Interviewer: The target is a BlaI/MecI/CopY family transcriptional regulator from Clostridium thermarum.

Target sequence: MSKYNISEAEWKVMECLWKNDSLTLKQISEELKDTKWSYTTIRTMVTRLMEKGAIGADKSSTSNFKYYALAPEKECKLEETRSFLKRVFGGSISTMVATLAKQETLSKEEVAELKKIIENMEGDQ

Starting antibody Fv, numbered sequentially along each chain: VH: EVQLVESGGGLVQPGGSLRLSCAASGFTISDYLMHWVRQAPGKGLEWVAKINALTGNTYYADSVKGRFTISADTSKNTAYLQMNSLRAEDTAVYYCSRSHPRRPGYPFDYWGQGTLVTVSS VL: DIQMTQSPSSLSASVGDRVTITCRASQDIDDDLAWYQQKPGKAPKLLIYSASTLQSGVPSRFSGSRSGTDFTLTISSLQPEDFATYYCQQRYKGSIYTFGQGTKVEIK

Predicted starting complex, target first:
């Protein structure tokens, strides 16, 4: 189970905060302009993320709070990956890779990169 | 008293590696963002990398992405910069600095004295 | 990518002069700008953050201001110890930090 239970929409907000030290709602809105979400939608997601303990706020200015990530990016990505694998592939990375390979969705470059990653893991052991 | 002490600089050949250390005292690095900033001889300042020691998040300048890795060991109150595949243009004094993730403007309020890295054939 | 254009690249002035250094951002960065002083052979020292807030221990002859994307560092009465190179730094959103190229201040 994900410690923070971050939704797909909320994840976009988290990505903004992981890439930046802190942001105001205006700045989050600028980062997410391509989503075409309203300011109110973004405020709602920020409020939910605060309730979940995934972000904090610097309230030194009562009119222009800056928000920052509390949830670690690497931990959240790992938990999301595990949740996705469990839900879709029965928890099996090999099943996911086999599915992708069978559908020819991995480029030759991606296959080479994966082989290199696996080789480095074995060499480090 | 807040102090940052860099070490690990030296002479290295192109393609080589070095690991820089930044030992912090007078504060706990997990409360701050830790940064590396470099300055080539006679040139201006270039930000290199940062780590948020609380969240584990790291960020890099494009010029070093894929070659440099910033890390932190909170038990030793020390930040590190692993520099691989070094090039002549990486020759610089490397400064360690900090900023506060929850203060507006996140100023680099304390700096170490720097450690020189020379990359030459 | 936010570019910081600092001017002039160097200047000479006499003790007691008012000195102005400017930094222009390539886009709106709110007040997320800092000024640093660096003397030869030394690490940079923070002077001003949030465009206009003076760091503790910095003499009051230093001040910063903002007009849109133009930022100004002013030394109201130049002192001999102000011989240094000055850098602005944008800190907008805090993901990537860009320094201006520096302004060397020489005392006549």
């Amino acid at each position: 189970m994900s410690k923070y239970n971050i939704s797909e929409a909320e994840w976009k907000v988290m990505e903004c905060l992981w890439k930046n030290d802190s942001l105001t709602l205006k700045q989050i809105s600028e980062e997410l302009k391509d989503t075409k979400w309203s300011y109110t939608t973004i405020r709602t997601m920020v409020t939910r993320l605060m309730e979940k303990g995934a972000i904090g706020a610097d309230k030194s200015s009562t009119s222009n709070f800056k928000y920052y990530a509390l949830a670690p990016e690497k931990e959240c990505k790992l938990e999301e990956t595990r949740s996705f694998l469990k839900r879709v592939f029965g928890g099996s990375i090999s099943t996911m890779v086999a599915t992708l390979a069978k559908q020819e969705t991995l480029s030759k470059e991606e296959v080479a990169e994966l082989k290199k990653i696996i080789e480095n893991m074995e060499g480090d052991q | 008293e807040v102090q940052l002490v860099e070490s690990g600089g030296g002479l290295v050949q192109p393609g080589g590696s070095l690991r820089l250390s930044c030992a912090a005292s007078g504060f706990t690095i997990s409360d701050y963002l830790m940064h590396w900033v470099r300055q080539a001889p006679g040139k201006g300042l270039e930000w290199v990398a940062k780590i948020n020691a609380l969240t584990g998040n790291t960020y890099y300048a494009d010029s070093v992405k894929g070659r440099f890795t910033i890390s932190a060991d909170t038990s030793k109150n020390t930040a590190y910069l692993q520099m691989n595949s070094l090039r002549a243009e990486d020759t610089a004094v490397y400064y360690c600095s900090r900023s506060h993730p929850r203060r507006p403007g996140y100023p680099f309020d304390y700096w170490g004295q720097g450690t020189l890295v020379t990359v030459s054939s | 990518d936010i570019q910081m254009t600092q001017s002039p690249s160097s200047l000479s002035a006499s003790v007691g002069d008012r000195v102005t250094i400017t930094c222009r951002a390539s886009q709106d960065i709110d007040d997320d700008l800092a000024w640093y002083q660096q003397k030869p052979g030394k690490a940079p020292k923070l002077l001003i953050y949030s465009a206009s807030t003076l760091q503790s221990g910095v003499p009051s002859r230093f001040s910063g201001s903002r007009s849109g994307t133009d930022f100004t560092l002013t030394i109201s009465s130049l002192q001999p110890e102000d011989f240094a190179t000055y850098y602005c730094q944008q800190r907008y959103k805090g993901s990537i930090y860009t320094f201006g190229q520096g302004t060397k201040v020489e005392i006549k």

Designer: All structures and binding outcomes here are computed predictions, not measurements.

Interviewer: What does the first trial, VL K93Y + VL S95D, do?

Designer: Predicted affinity falls. In CDR-L3, VL Lys93 forms salt bridges with target Glu30 and Glu31, and VL Ser95 hydrogen-bonds to target Asn20. The variant has no reliable pose. Tyrosine cannot replace that positive charge, a plausible cost. The starting design remains the reference.

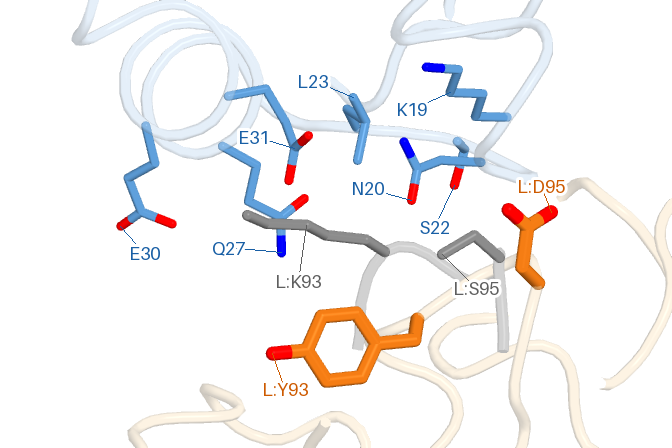
VL K93Y + VL S95D overlaid on the earlier pose near target Asn20, Glu30 and Glu31, with old side chains gray, new ones orange and target residues blue. Each close-up shows one of several predicted models, with close polar atoms joined by dashes; only those that persist from model to model count as bonds in the text.

Interviewer: And VH Y59N + VH R102Y + VL Y92A?

Designer: It comes out behind in the prediction. In the reference, VH Tyr59 hydrogen-bonds to the backbone of target Trp18 and Lys19, VH Arg102 rests against target Tyr68, and VL Tyr92 contacts target Gln27 and Glu30. Losing two aromatic rings may hurt, but the variant cannot be placed confidently.

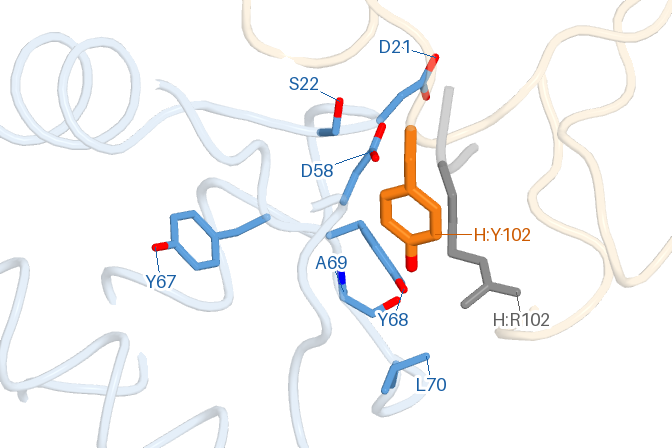
VH R102Y overlaid on the earlier pose near target Tyr68.

Interviewer: What about VH G105E + VL D32E + VL S95D?

Designer: Predicted affinity rises, making this the reference. The longer VL Glu32 keeps the salt bridge to target Lys66 and adds a hydrogen bond to target Gln27, while VH Asn52 gains one to target Asp21. However, VH Glu105 sits near target Asp58 and VL Asp95 near target Glu31, both like-charge pairings, so the contacts only partly explain the gain.

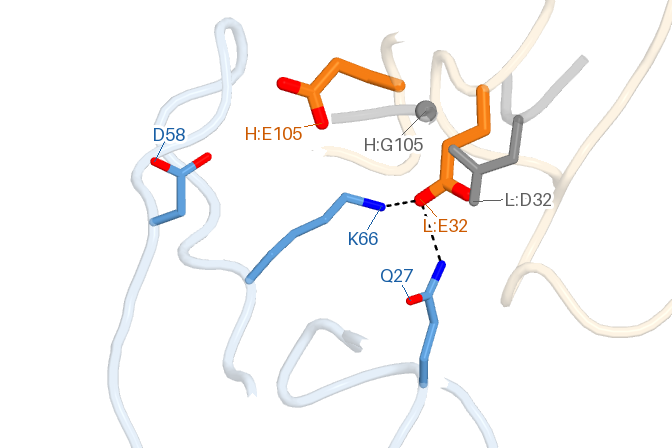
VL D32E + VH G105E with target Gln27, Asp58 and Lys66.

Interviewer: How does VL E32Q + VL Y92K fare?

Designer: Predicted affinity is far lower, and no dependable pose emerges. Glutamine lacks the charge that pairs VL Glu32 with target Lys66, and lysine removes the VL Tyr92 ring lying against target Gln27 and Glu30. Either could matter.

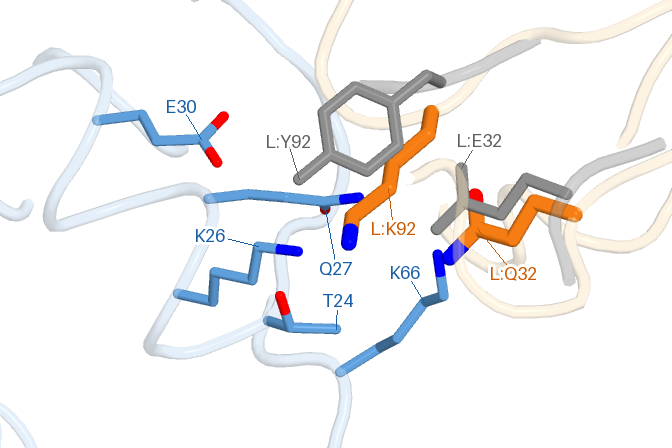
VL Y92K + VL E32Q overlaid on the earlier pose near target Gln27, Glu30 and Lys66.

Interviewer: Then VH Y59I + VH P104G + VL K93R?

Designer: That is predicted to diminish binding sharply, leaving the pose uncertain. Isoleucine cannot make the hydrogen bond from VH Tyr59 to the target Lys19 backbone. Glycine probably loosens CDR-H3 where VH Pro104 meets target Lys66. Arginine preserves the charge at VL 93, though with a different shape.

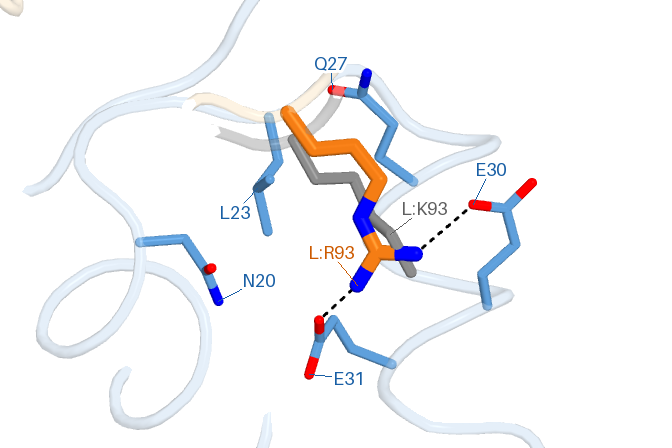
VL K93R with target Leu23, Gln27, Glu30 and Glu31.

Interviewer: What happens with VH N52R + VL Y92R + VL D95T?

Designer: The predicted effect is negative. Threonine removes the charge near target Glu31, but bulky arginines replace VH Asn52, which hydrogen-bonds to target Asp21, and VL Tyr92, which does so to target Glu30. Without a trustworthy pose, I can only suggest that opposite charge needs suitable geometry too.

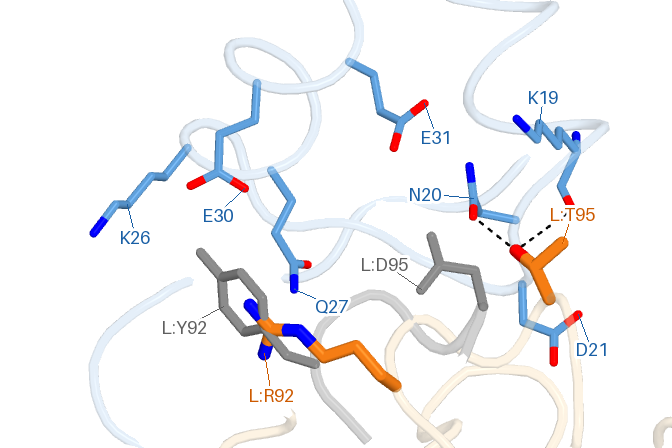
VL Y92R + VL D95T near target Asn20, Glu30 and Glu31.

Interviewer: And VH R103V + VH P104N + VL D95S?

Designer: Predicted affinity is lower, and the placement is unresolved. VH Arg103 only grazes target Asp58, and serine restores the original VL 95. Losing the rigid VH Pro104 against target Lys66 is one possible cause.

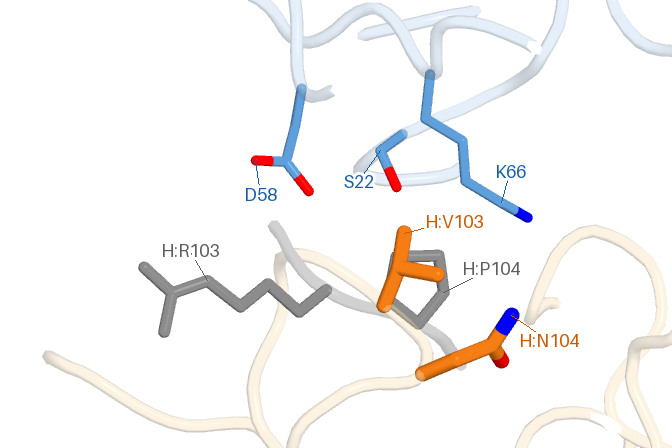
VH P104N + VH R103V overlaid on the earlier pose near target Asp58 and Lys66.

Interviewer: What comes of VH P101A + VH E105Y + VL E32D?

Designer: It comes out ahead in the prediction and becomes the reference. VH Tyr105 replaces an acid beside target Asp58 with a ring that packs against target Asp58, Ser61 and Lys66. Its backbone hydrogen-bonds to target Asp58, and its hydroxyl to the target Asn64 backbone. VL Asp32 still pairs with target Lys66, while VH Ala101 makes little contact. The tyrosine looks the likeliest contributor, though it is not isolated. The gain comes despite VL Asp28 and VL Asp30 losing their salt bridges to target Lys26.

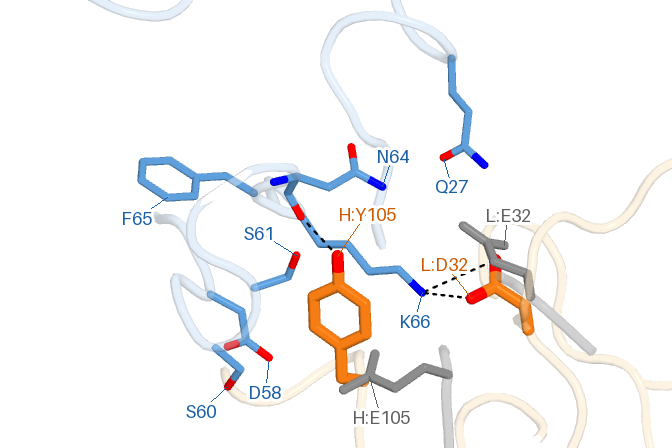
VH E105Y + VL E32D with target Asp58, Ser61, Asn64 and Lys66.

Interviewer: How about VH R102M + VH Y105F?

Designer: Predicted affinity falls. VH Met102 still lies against target Tyr68, and VH Phe105 keeps similar packing but has no hydroxyl for target Asn64. That bond may matter, although VH Asn57 also loses its hydrogen bond to target Glu73.

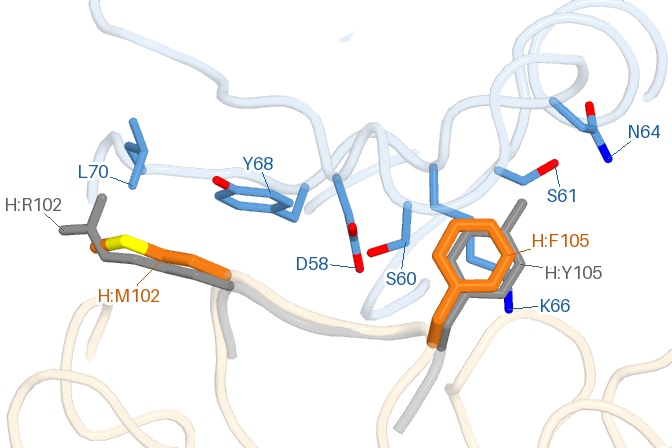
VH Y105F + VH R102M with target Asp58, Asn64, Lys66 and Tyr68.

Interviewer: What does VH L33I + VH G56F + VL Y92N give?

Designer: Predicted affinity is about the same, so the reference stays. VH Ile33 has less contact with target Asp21 than the leucine, and VH 56 has no lasting contact as either residue. VL Asn92 trades packing against target Gln27 for a hydrogen bond, suggesting that a ring is not essential there.

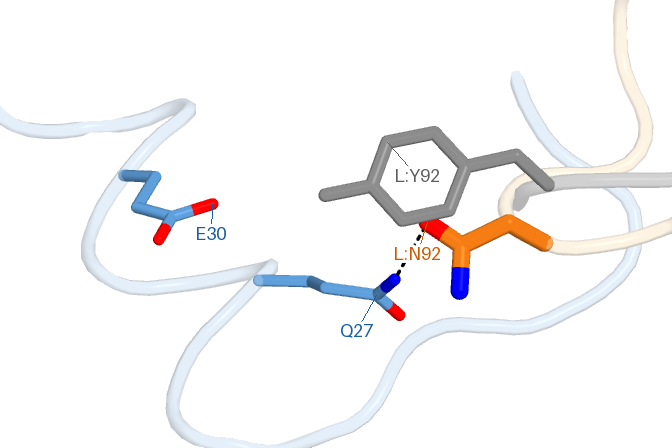
VL Y92N with target Gln27 and Glu30.

Interviewer: And VH Y59S + VH Y105G + VL D30H?

Designer: These swaps are predicted to diminish binding. VH Ser59 loses the hydrogen bond to the target Trp18 backbone, probably being too short. VH Gly105 gives up the ring's packing and only brushes target Asp58. VL His30 loses the hydrogen bond to target Gln27.

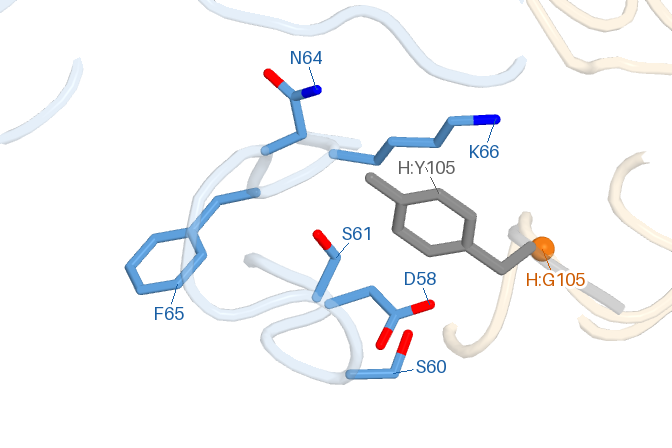
VH Y105G with target Asp58, Ser61, Asn64 and Lys66.

Interviewer: What about VH A53L + VH F108M?

Designer: The predicted effect is positive, and this becomes the reference. Neither position holds a steady target contact, before or after. Elsewhere, VH Leu54 shifts from target Leu70 to Tyr68, VH Tyr105 adds packing against target Ser60, and VH Tyr59 gains a hydrogen bond to target Asp21 as VL Tyr97 loses one. I infer an indirect effect on how the loops sit.

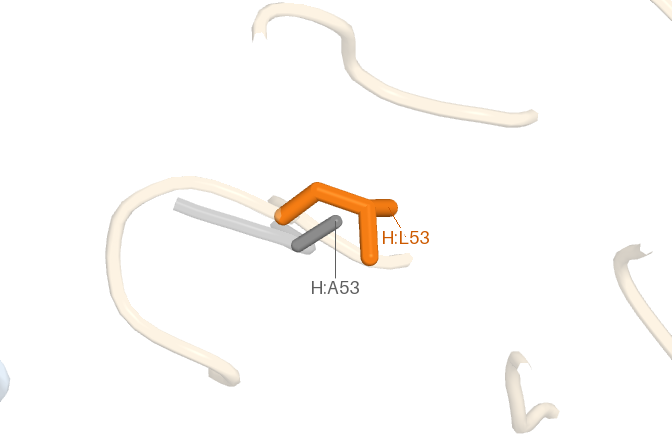
VH A53L, with no target residue near enough to draw.

Interviewer: Then VH P104S + VH Y105P?

Designer: Predicted affinity falls steeply. VH Pro104 nestles against target Ser22, Asp58, Lys66 and Tyr68. Serine keeps only the Lys66 packing, though its backbone hydrogen-bonds to target Asp58. VH Pro105, lacking both an aromatic ring and a backbone NH, loses all the tyrosine's contacts. Together they appear to undo most of the CDR-H3 grip.

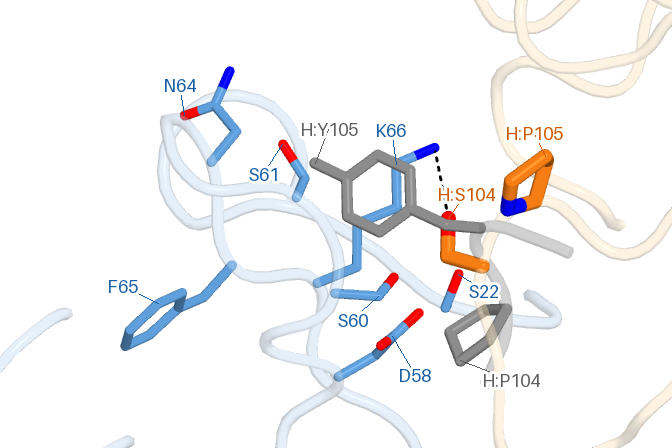
VH P104S + VH Y105P with target Ser22, Asp58, Asn64 and Lys66.

Interviewer: How does VH R102P + VH P104N + VL D32E do?

Designer: It comes out far behind in the prediction, without a credible pose. Glutamate at VL 32 pairs with target Lys66 in an earlier reference, so I suspect the VH swaps more. They replace two residues touching target Tyr68 and relocate a proline, which could reshape the loop.

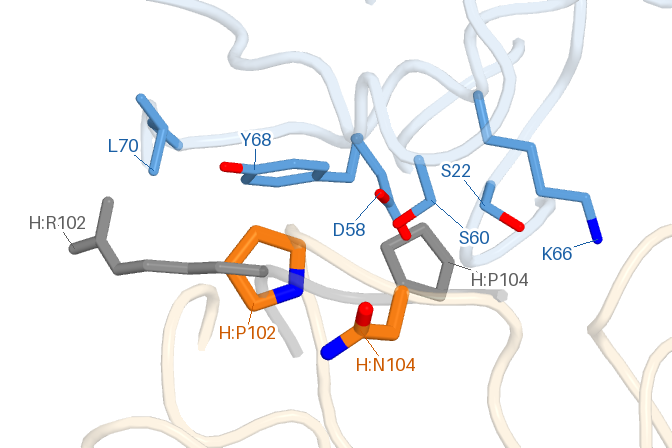
VH P104N + VH R102P overlaid on the earlier pose near target Lys66 and Tyr68.

Interviewer: And VH Y59W + VH Y106W + VL D95R?

Designer: Predicted affinity is essentially unchanged, and the reference stands. VH Trp59 still packs against target Asp21 and hydrogen-bonds to the backbone of target Lys19 instead of Trp18, so another aromatic donor seems acceptable. VH 106 goes from marginal contact to nothing steady. VL Arg95 approaches the like-charged target Lys19, and VH Lys50 loses its salt bridge to target Asp21, without an evident net cost.

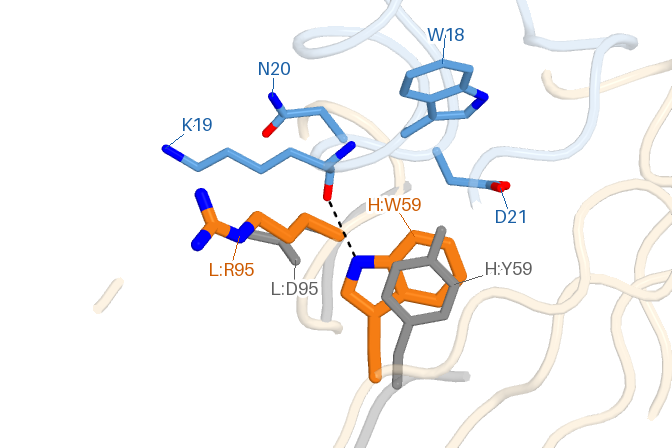
VH Y59W + VL D95R with target Trp18, Lys19 and Asp21.

Interviewer: What happens with VH N57D + VH Y106R + VL G94R?

Designer: Predicted affinity is lower. VH Asn57 hydrogen-bonds to target Glu73 and the target Trp18 backbone. Aspartate loses both bonds and puts negative charge beside that glutamate. VL Arg94 loses the glycine's backbone hydrogen bond to target Asp21, while VH Arg106 finds no stable partner. Either loss could contribute.

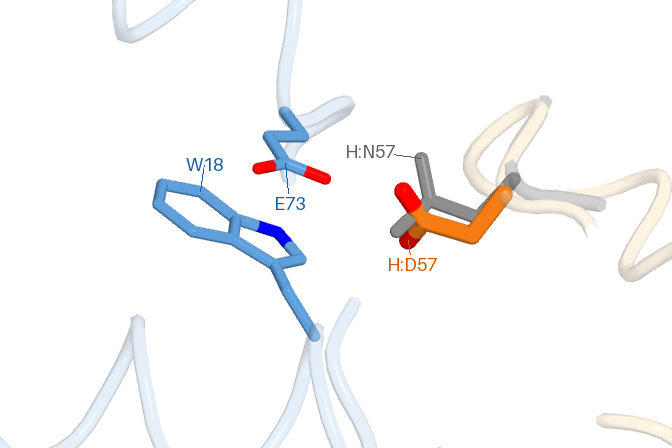
VH N57D with target Trp18 and Glu73.

Interviewer: What about VH K50N + VH T55I?

Designer: The predicted effect is strongly negative, with no well-defined pose. Asparagine cannot make the VH Lys50 salt bridge to target Asp21, and isoleucine adds bulk where VH Thr55 meets target Ala69. Since that bridge also vanishes in a trial with no net change, its loss alone may not explain this.

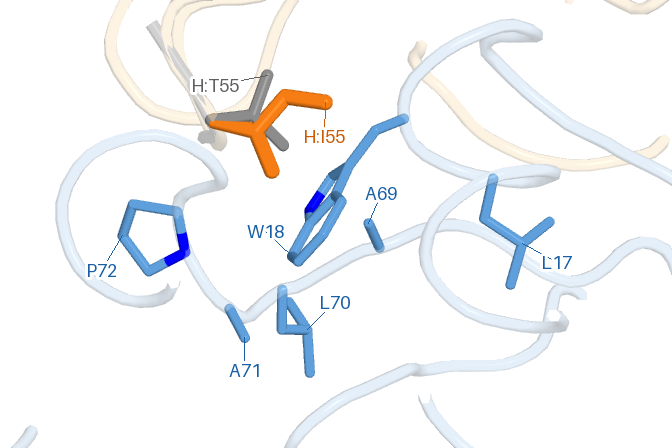
VH T55I overlaid on the earlier pose near target Ala69 and Pro72.

Interviewer: Which design is best overall?

Designer: The current reference, carrying VH A53L + VH P101A + VH G105Y + VH F108M + VL S95D. Its predicted affinity is far higher than the starting design's, with moderate confidence in the interface.

Final sequence: VH: EVQLVESGGGLVQPGGSLRLSCAASGFTISDYLMHWVRQAPGKGLEWVAKINLLTGNTYYADSVKGRFTISADTSKNTAYLQMNSLRAEDTAVYYCSRSHARRPYYPMDYWGQGTLVTVSS VL: DIQMTQSPSSLSASVGDRVTITCRASQDIDDDLAWYQQKPGKAPKLLIYSASTLQSGVPSRFSGSRSGTDFTLTISSLQPEDFATYYCQQRYKGDIYTFGQGTKVEIK

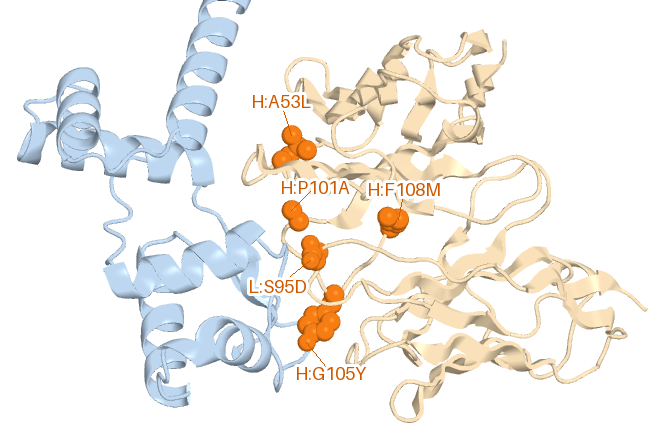
The final complex, with the target pale blue, the binder pale orange and side chains that differ from the start as orange spheres.

Interviewer: What does this target want from a binder?

Designer: The predictions favor a rigid proline at VH 104 followed by tyrosine at VH 105, covering the target surface around Asp58, Ser61, Asn64 and Lys66. They favor polar partners around target Asp21: VH Lys50, VH Asn52, an aromatic donor at VH 59, and the backbones of VL Lys93 and VL Gly94. The preferred charge pairs are an acid at VL 32 facing target Lys66 and lysine at VL 93 facing target Glu31. Neutral VH Asn57 suits target Glu73, while VH Leu54 and VH Arg102 pack against target Tyr68, and VH Thr55 against target Ala69.

The predictions argue against replacing VH Pro104, removing the rings at VH 59 or VH 105, an acid at VH 57, and positive residues at VL 92. Every trial combines swaps, so these single-position preferences remain inferences.